A minibinder against a Streptomyces ABM domain-containing protein

The starting design is a 92-residue minibinder that sits against helices and a strand of its target, an ABM domain-containing protein from Streptomyces. All structures and binding outcomes here are computed, and none has been measured.

Target sequence: MPFTEVVTFRLREGVRTEDFLAAAFRMDREFQPTQPGYLPGSRRTLRSPDGTWMISVDWETVQDSENSQAAFADAGEITEAYLGAMDPDSARIETWELFIPPAQ

Starting binder sequence: MSLREVLERLSRLARELDLTPEQEAAAAAFVTAQPKPSATVNGIDLSIRLGSDRGELRFIATIEAGGRRGELKLTIDEFFEPRREVRALAAQ

Structure prediction before any mutation:
């Protein structure tokens, strides 16, 4: 049963958008594809008009999402750069069941 | 500082779990300096993961000893700042 992991946050004061995007897209390239159960191409980086950011990632199962969360504790430079750009008091995480339309 | 506060919270949890000094030291090293997602050291099971605390994004460290279990919930800064401080001291 596929799930979507949604993280919402504000950027830490002084973080430039281009610096955050570099860190986020490095996650797209170097972290996400190594995680079992990640649905390829599903990682999205979004910003609302009020400056709130969202990262969404699709997984084959909720367990795959949970296993990937343990991998963040491996405290590598790429995960530190990405997570460290967030205002930590603003960061929230939710998991949603994903319903995929049938192929045409 | 953030390292001091994390270690004080860990010390209180270690007392609640009746950890030996050796077990407390292993837990402290795991939480502050060794970012492996899990370990079994000195008779305790240790793990840490990114997760949710009532919707808020947190690193959650779990300590299990002799059937007793406790958690230490860390913000992003509480997780990374101690590691930066330990790295900085080691570089001197």
């Amino acid at each position: 049963m596929p799930f979507t992991e949604v993280v919402t946050f504000r950027l830490r004061e002084g973080v430039r958008t281009e610096d955050f995007l570099a860190a986020a897209f490095r996650m797209d390239r170097e972290f996400q594809p190594t995680q079992p159960g990640y649905l390829p191409g599903s990682r999205r980086t979004l910003r609302s008009p009020d400056g709130t950011w969202m990262i969404s990632v699709d997984w084959e199962t909720v367990q795959d999402s949970e296993n990937s969360q343990a991998a963040f504790a491996d405290a590598g430079e790429i995960t530190e750069a990405y997570l460290g750009a967030m205002d930590p008091d603003s960061a929230r995480i939710e998991t949603w069941e994903l319903f995929i339309p049938p192929a045409q | 500082m953030s390292l001091r506060e994390v270690l004080e919270r860990l010390s209180r949890l270690a007392r609640e779990l009746d950890l030996t000094p050796e077990q407390e030291a292993a837990a402290a090293a795991f939480v502050t300096a060794q970012p492996k997602p899990s370990a079994t050291v000195n008779g305790i099971d240790l793990s840490i993961r990114l997760g949710s605390d009532r919707g808020e994004l947190r690193f959650i460290a779990t300590i299990e000893a002799g059937g007793r279990r406790g958690e230490l919930k860390l913000t992003i800064d509480e997780f990374f700042e101690p590691r930066r401080e330990v790295r900085a001291l080691a570089a001197q």

The binder's second strand lies along a target helix, where binder Leu50 makes a backbone hydrogen bond with Gln69 and packs against Gln69 and Phe72. Nearby, binder Pro37 rests on Ala70. Binder Gly55 and Leu57 form backbone hydrogen bonds with target Ile93 and Ala91, respectively. The binder's third helix supplies nonpolar contacts through Ile76, Phe79 and Phe80, along with salt bridges from Asp77 to target Arg12 and from Arg84 and Arg87 to target Glu80.

Each variant carries substitutions in the binder and is compared with the current lead, the best design so far, which at first is the starting design.

Given Leu57Val, the variant is expected to fall short of the current lead in binding the target. In the binder's third strand, leucine packs against target Val7, Ala91, Arg92 and Ile93. Valine keeps the backbone bond to Ala91 but no longer reaches Val7, and binder Ile76 loses contact with target Met86. The shorter side chain probably fills this nonpolar site less well, and leucine stays.

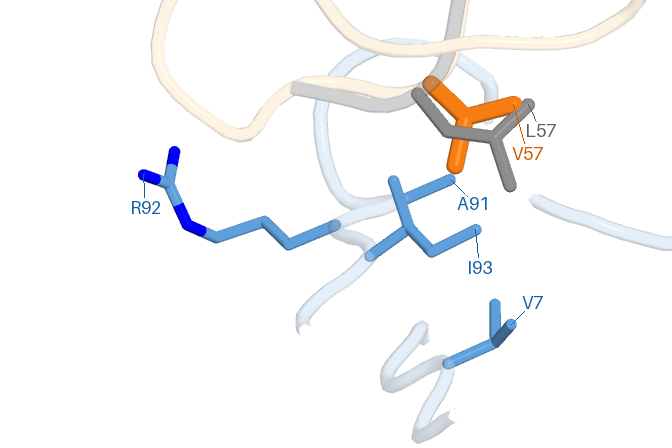
Leu57Val beside target Val7, Ala91, Arg92 and Ile93, with the old side chain gray, the new one orange and target residues blue. Dashes in these pictures mark polar contacts in a single prediction; only those that persist from model to model count as bonds in the text.

For the Leu50Ile variant, predicted binding strength holds about steady. Isoleucine preserves the second strand's backbone bond to target Gln69 and its packing on Gln69 and Phe72, so either isomer seems to suit this spot. Binder Leu57 loses target Val7 and binder Phe59 loses target Phe72, at no evident cost. The lead is unchanged.

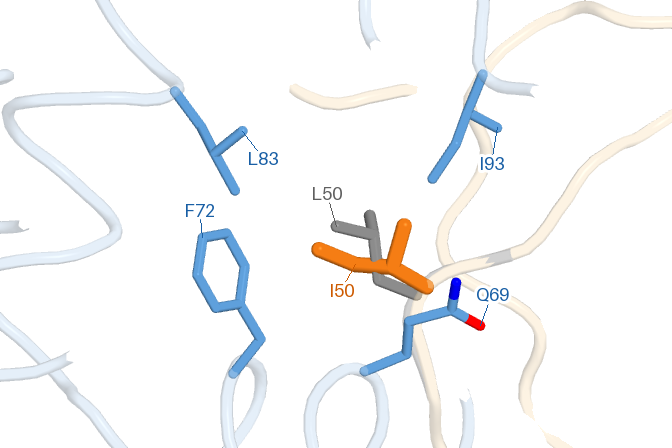
Leu50Ile with target Gln69, Phe72, Leu83 and Ile93.

The Phe80Tyr variant's affinity is estimated to be higher than that of the current lead. On the binder's third helix, tyrosine keeps the ring's packing against target Glu80 and Leu83 while giving up Ala75. Its hydroxyl may suit this partly polar surface, although no new hydrogen bond appears in this model to explain the gain. Tyr80 is carried forward.

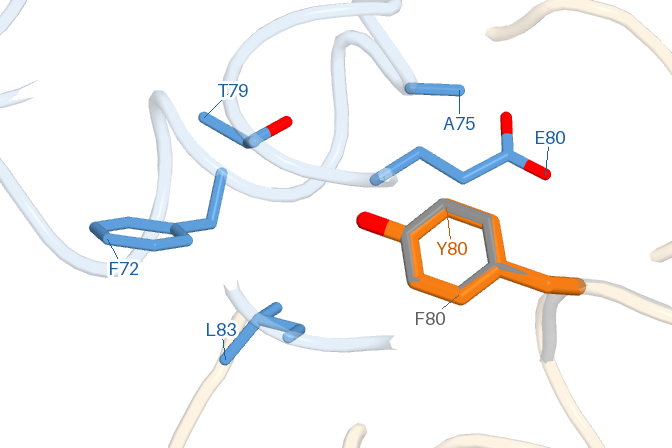
Phe80Tyr among target Phe72, Ala75, Thr79, Glu80 and Leu83.

Applied to the current lead, Gly51Gln/Asp77Ser is predicted to disfavor binding strongly. Binder Gly51, in the second strand, only grazes target Gln69 and Ile93, while Asp77 pairs with target Arg12. Serine cannot supply that charge, but the variant cannot be placed reliably on the target, so its contacts are unknown and neither substitution can be singled out. Both are dropped.

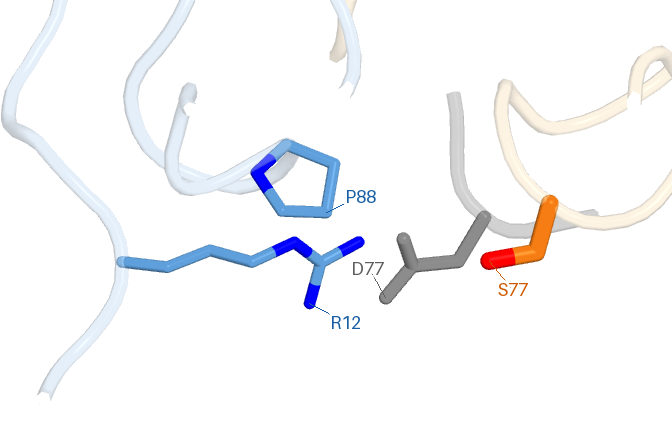
Asp77Ser near target Arg12 and Pro88.

The Arg54Asp variant shows essentially unchanged binding in the prediction. This binder loop residue hydrogen-bonds to target Arg92 through its backbone, both before and after. A bond that needs no particular side chain plausibly explains why even a charge reversal is tolerated. The lead keeps Arg54.

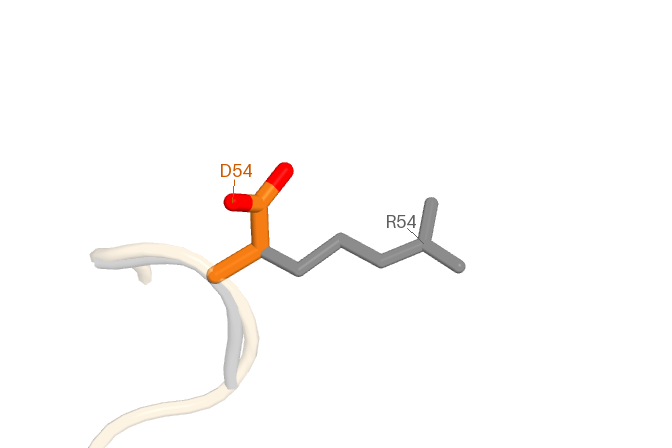
Arg54Asp, with no target residue close enough to be drawn.

Arg58Tyr seems to diminish predicted affinity sharply. In the third strand, arginine just brushes target Pro88, and tyrosine makes no consistent contact. Binder Tyr80 gains a hydrogen bond to target Thr79, but binder Leu57 loses Val7 and Arg92, and binder Ile76 loses Met86. The damage may therefore be indirect, through a shift in the neighboring packing. Arg58 is retained.

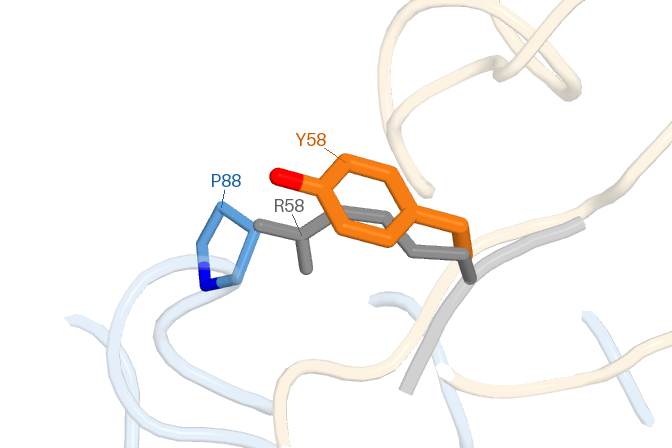
Arg58Tyr beside target Pro88.

With Glu56Gly/Leu57Ser, the variant is expected to bind far more weakly than the current lead. Binder Glu56 has only glancing contact with target Ala91, Arg92 and Ile93, whereas Leu57 packs against all three and Val7. The variant has no dependable modelled position. Serine removes nonpolar bulk and glycine may loosen the strand, but their effects cannot be separated, and neither is kept.

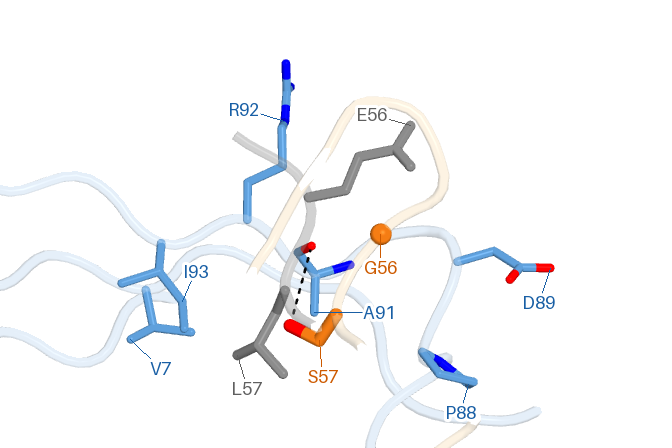
Glu56Gly/Leu57Ser with target Val7, Pro88, Asp89, Ala91, Arg92 and Ile93.

For the Pro37Arg variant, the computed strength of binding grows. Proline in this binder loop touches only target Ala70. Arginine extends the packing to Ala71 and Asp74 and forms a salt bridge with Asp74. Its long side chain appears well suited to crossing the small alanines and meeting the acid beyond them. Arg37 joins the lead.

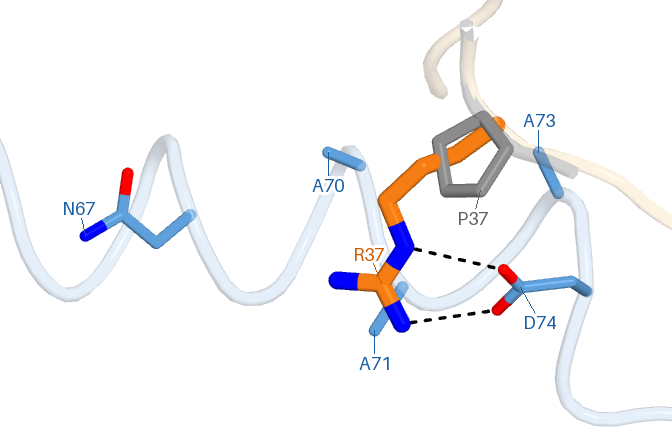
Pro37Arg with target Asn67, Ala70, Ala71, Ala73 and Asp74.

The affinity of Gly55Met/Arg84His is estimated to be lower than that of the current lead. In the binder loop, Met55 keeps the backbone bond to target Ile93 and adds packing on Glu94, but neighboring Arg54 loses its bond to target Arg92. On the third helix, His84 makes a hydrogen bond to target Glu80 in place of the salt bridge. Either substitution could be responsible, and both are set aside.

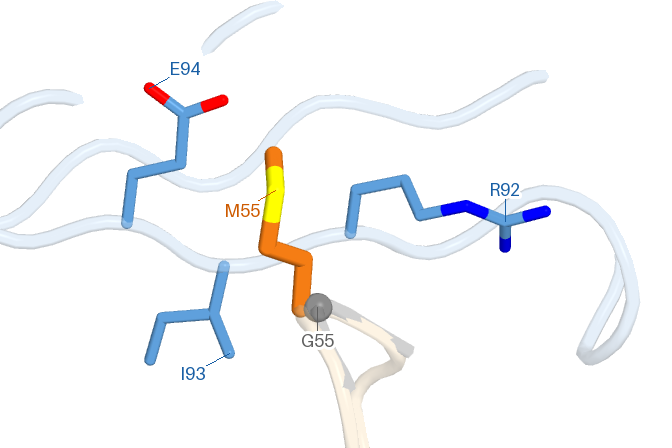
Gly55Met beside target Arg92, Ile93 and Glu94.

Applied to the current lead, Met1Ser/Glu56Asp favors binding in the model. Binder residue 1 has no lasting target contact in either form. At position 56, glutamate merely skims target Ala91 and Arg92, while aspartate forms a salt bridge with Arg92. The shorter acid may position its charge better, though the two substitutions are never tested apart. Both are carried forward.

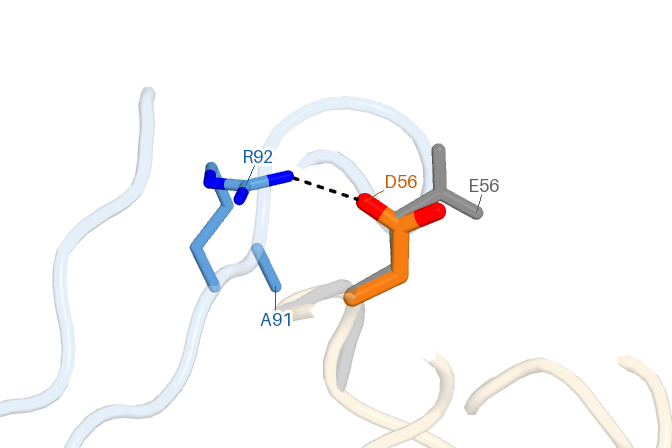
Glu56Asp with target Ala91 and Arg92.

The Leu57Ile variant shows reduced predicted binding. Like valine, isoleucine keeps the contacts with target Ala91, Arg92 and Ile93 but misses Val7, and binder Ile76 again loses target Met86. Isoleucine is as large as leucine, so shape seems to matter: both replacements branch next to the backbone, while leucine branches farther out. Leu57 remains.

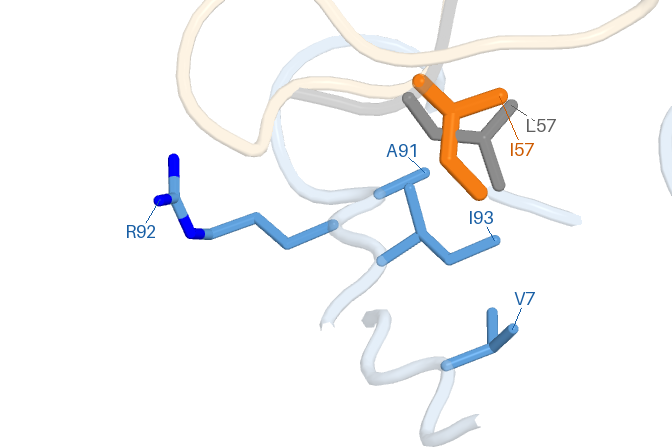
Leu57Ile with target Val7, Ala91, Arg92 and Ile93.

Gly51Gln, now alone, seems to lower computed affinity. Glutamine grazes target Gln69 and Ile93 much as glycine does. Binder Arg49 gains packing and a hydrogen bond with target Glu66, and binder Phe59 gains Ala73, but Leu57 loses target Val7 and Arg92. The added bulk may shift how the strands sit. Gly51 stays, and the share of Asp77Ser in the earlier pair remains uncertain.

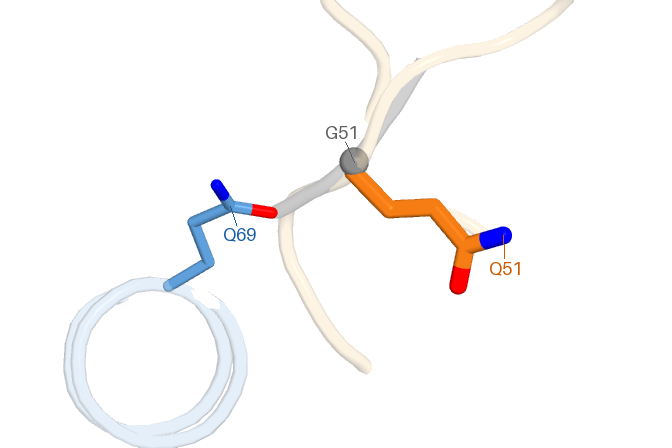
Gly51Gln next to target Gln69.

Given Pro35Tyr/Tyr80Thr, the variant is expected to bind less well than the current lead. Binder Pro35 lies at the fringe of target Ala73 and Asp74, and tyrosine in this loop packs on Asp74, Gly76 and Glu80 and hydrogen-bonds to Glu80. Meanwhile binder Tyr80, which in the present lead bonds to target Thr79 and packs on Glu80 and Leu83, becomes a threonine that scarcely reaches Glu80. Losing that ring may outweigh the new contacts, but the pair does not establish this. Neither is adopted.

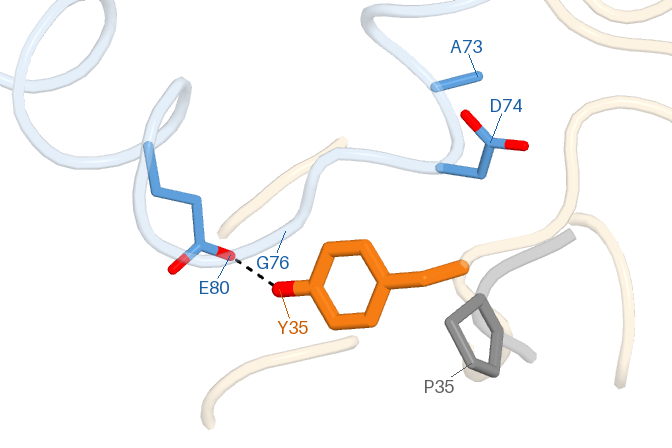
Pro35Tyr with target Ala73, Asp74, Gly76 and Glu80.

For the Arg84Met variant, predicted binding strength shrinks greatly. Methionine is long but uncharged, and the salt bridge to target Glu80 dwindles to a marginal touch. Binder Pro35 picks up target Asp74, while binder Leu57 loses Val7. The missing charge pair is a likely contributor, even with binder Arg87 nearby, and Arg84 is kept.

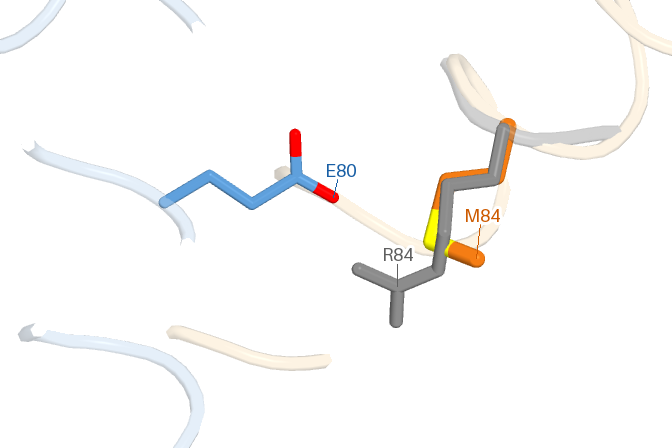
Arg84Met opposite target Glu80.

The Gly55Asp/Phe79Tyr variant's affinity is estimated to fall below that of the current lead. Binder Asp55 retains the backbone bond to target Ile93 and gains a salt bridge with Arg92, but it also brings a negative charge close to Glu94. On the third helix, Tyr79 largely gives up the packing that phenylalanine has on target Ala73. Either could contribute to the loss, and the lead takes neither.

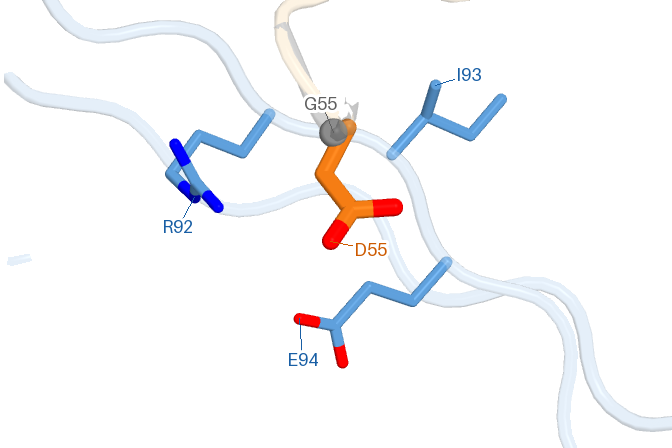
Gly55Asp with target Arg92, Ile93 and Glu94.

Applied to the current lead, Gly55Glu is predicted to disfavor binding heavily. The backbone bond to target Ile93 survives, and binder Ile48 gains packing on target Ala73. However, the new acid sits near target Glu94 without the Arg92 salt bridge that aspartate makes. Repulsion probably accounts for part of the loss, and the substitution is discarded.

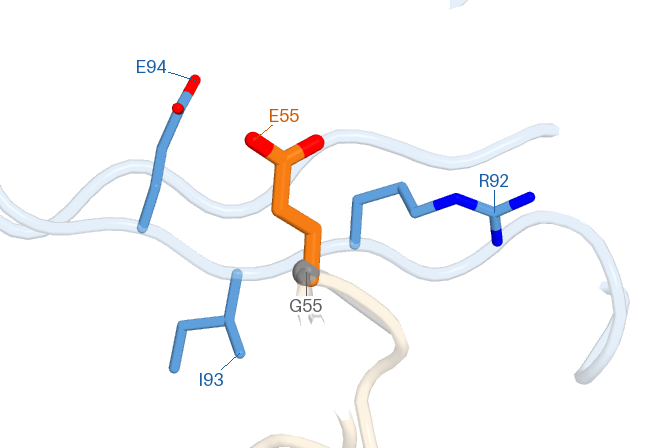
Gly55Glu with target Arg92, Ile93 and Glu94.

The Gly55Ile variant shows weaker modelled binding. Isoleucine keeps the Ile93 bond and adds packing on target Arg92 and Glu94, while binder Leu57 loses Val7. Since an uncharged side chain also costs something, repulsion cannot be the whole story at this position. The loop may need a backbone shape that glycine adopts most easily, and Gly55 stays.

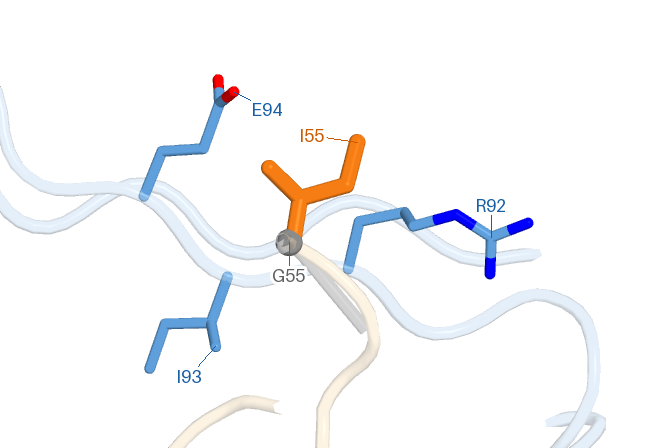
Gly55Ile with target Arg92, Ile93 and Glu94.

Arg37Pro, a return to the starting residue, seems to diminish predicted affinity. The binder loop again touches only target Ala70, losing Ala71 and the salt bridge with Asp74. Binder Ile48 gains target Ala73, binder Phe79 and Tyr80 gain Ala75, and binder Leu57 loses Val7. The reversal supports the value of arginine in this later background, and Arg37 is retained.

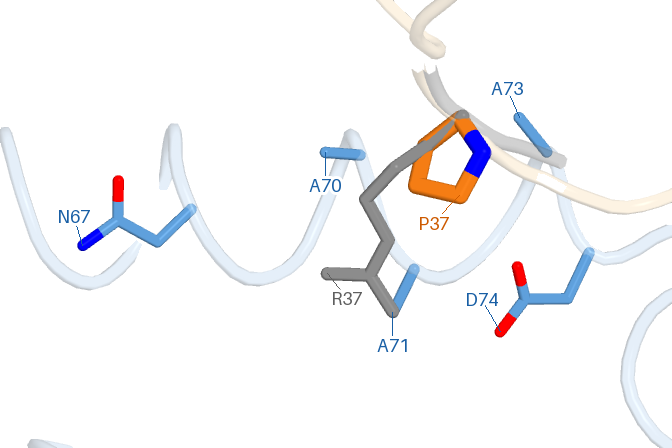
Arg37Pro with target Asn67, Ala70, Ala71, Ala73 and Asp74.

Given Arg84Asp, the variant is expected to fall short of the current lead. The salt bridge is replaced by two neighboring negative charges, binder Asp84 and target Glu80. As with methionine, binder Pro35 gains target Asp74 and binder Leu57 loses Val7. Every variant replacing Arg84 loses the salt bridge and fares worse, but the contacts do not explain why aspartate costs less than methionine. The lead stands.

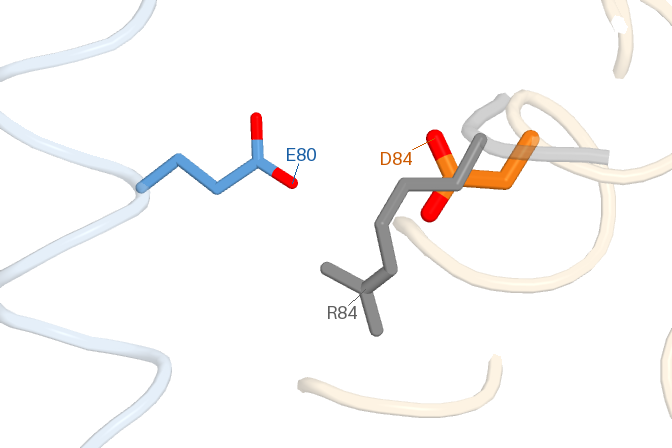
Arg84Asp opposite target Glu80.

The best design overall is Met1Ser/Pro37Arg/Glu56Asp/Phe80Tyr. It is predicted to bind far better than the starting design, and its interface is modelled with confidence.

Final binder sequence: SSLREVLERLSRLARELDLTPEQEAAAAAFVTAQPKRSATVNGIDLSIRLGSDRGDLRFIATIEAGGRRGELKLTIDEFYEPRREVRALAAQ

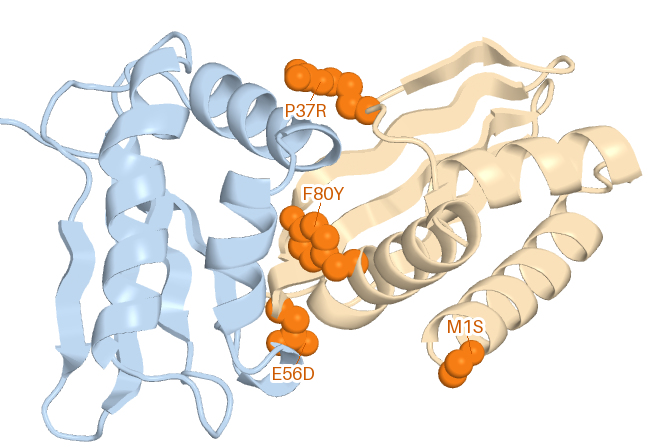
The final complex, with the target pale blue, the binder pale orange and side chains that differ from the start shown as orange spheres.

For this target, the predictions favor a nonpolar center with matched charges around it. Binder position 57 does best with leucine, which reaches target Val7 while its backbone bonds to Ala91. Position 50 accepts leucine or isoleucine against target Gln69 and Phe72, and position 80 prefers tyrosine to phenylalanine beside target Thr79, Glu80 and Leu83. Binder Phe59, Ile76 and Phe79 complete the packing, though none is varied alone.

Among the charges, the clearest support is for arginine at binder position 37, facing target Asp74, and at 84, facing target Glu80 together with Arg87. Aspartates at binder positions 56 and 77 pair with target Arg92 and Arg12, but their separate contributions are less certain.

The predictions argue against valine or isoleucine at binder position 57, tyrosine at 58, glutamine in place of Gly51, and giving up either Arg37 or Arg84. They also favor leaving Gly55 without a side chain, and especially avoiding a glutamate there beside target Glu94. Several variants add contacts and still lose predicted affinity, so a new contact should be judged together with what it displaces.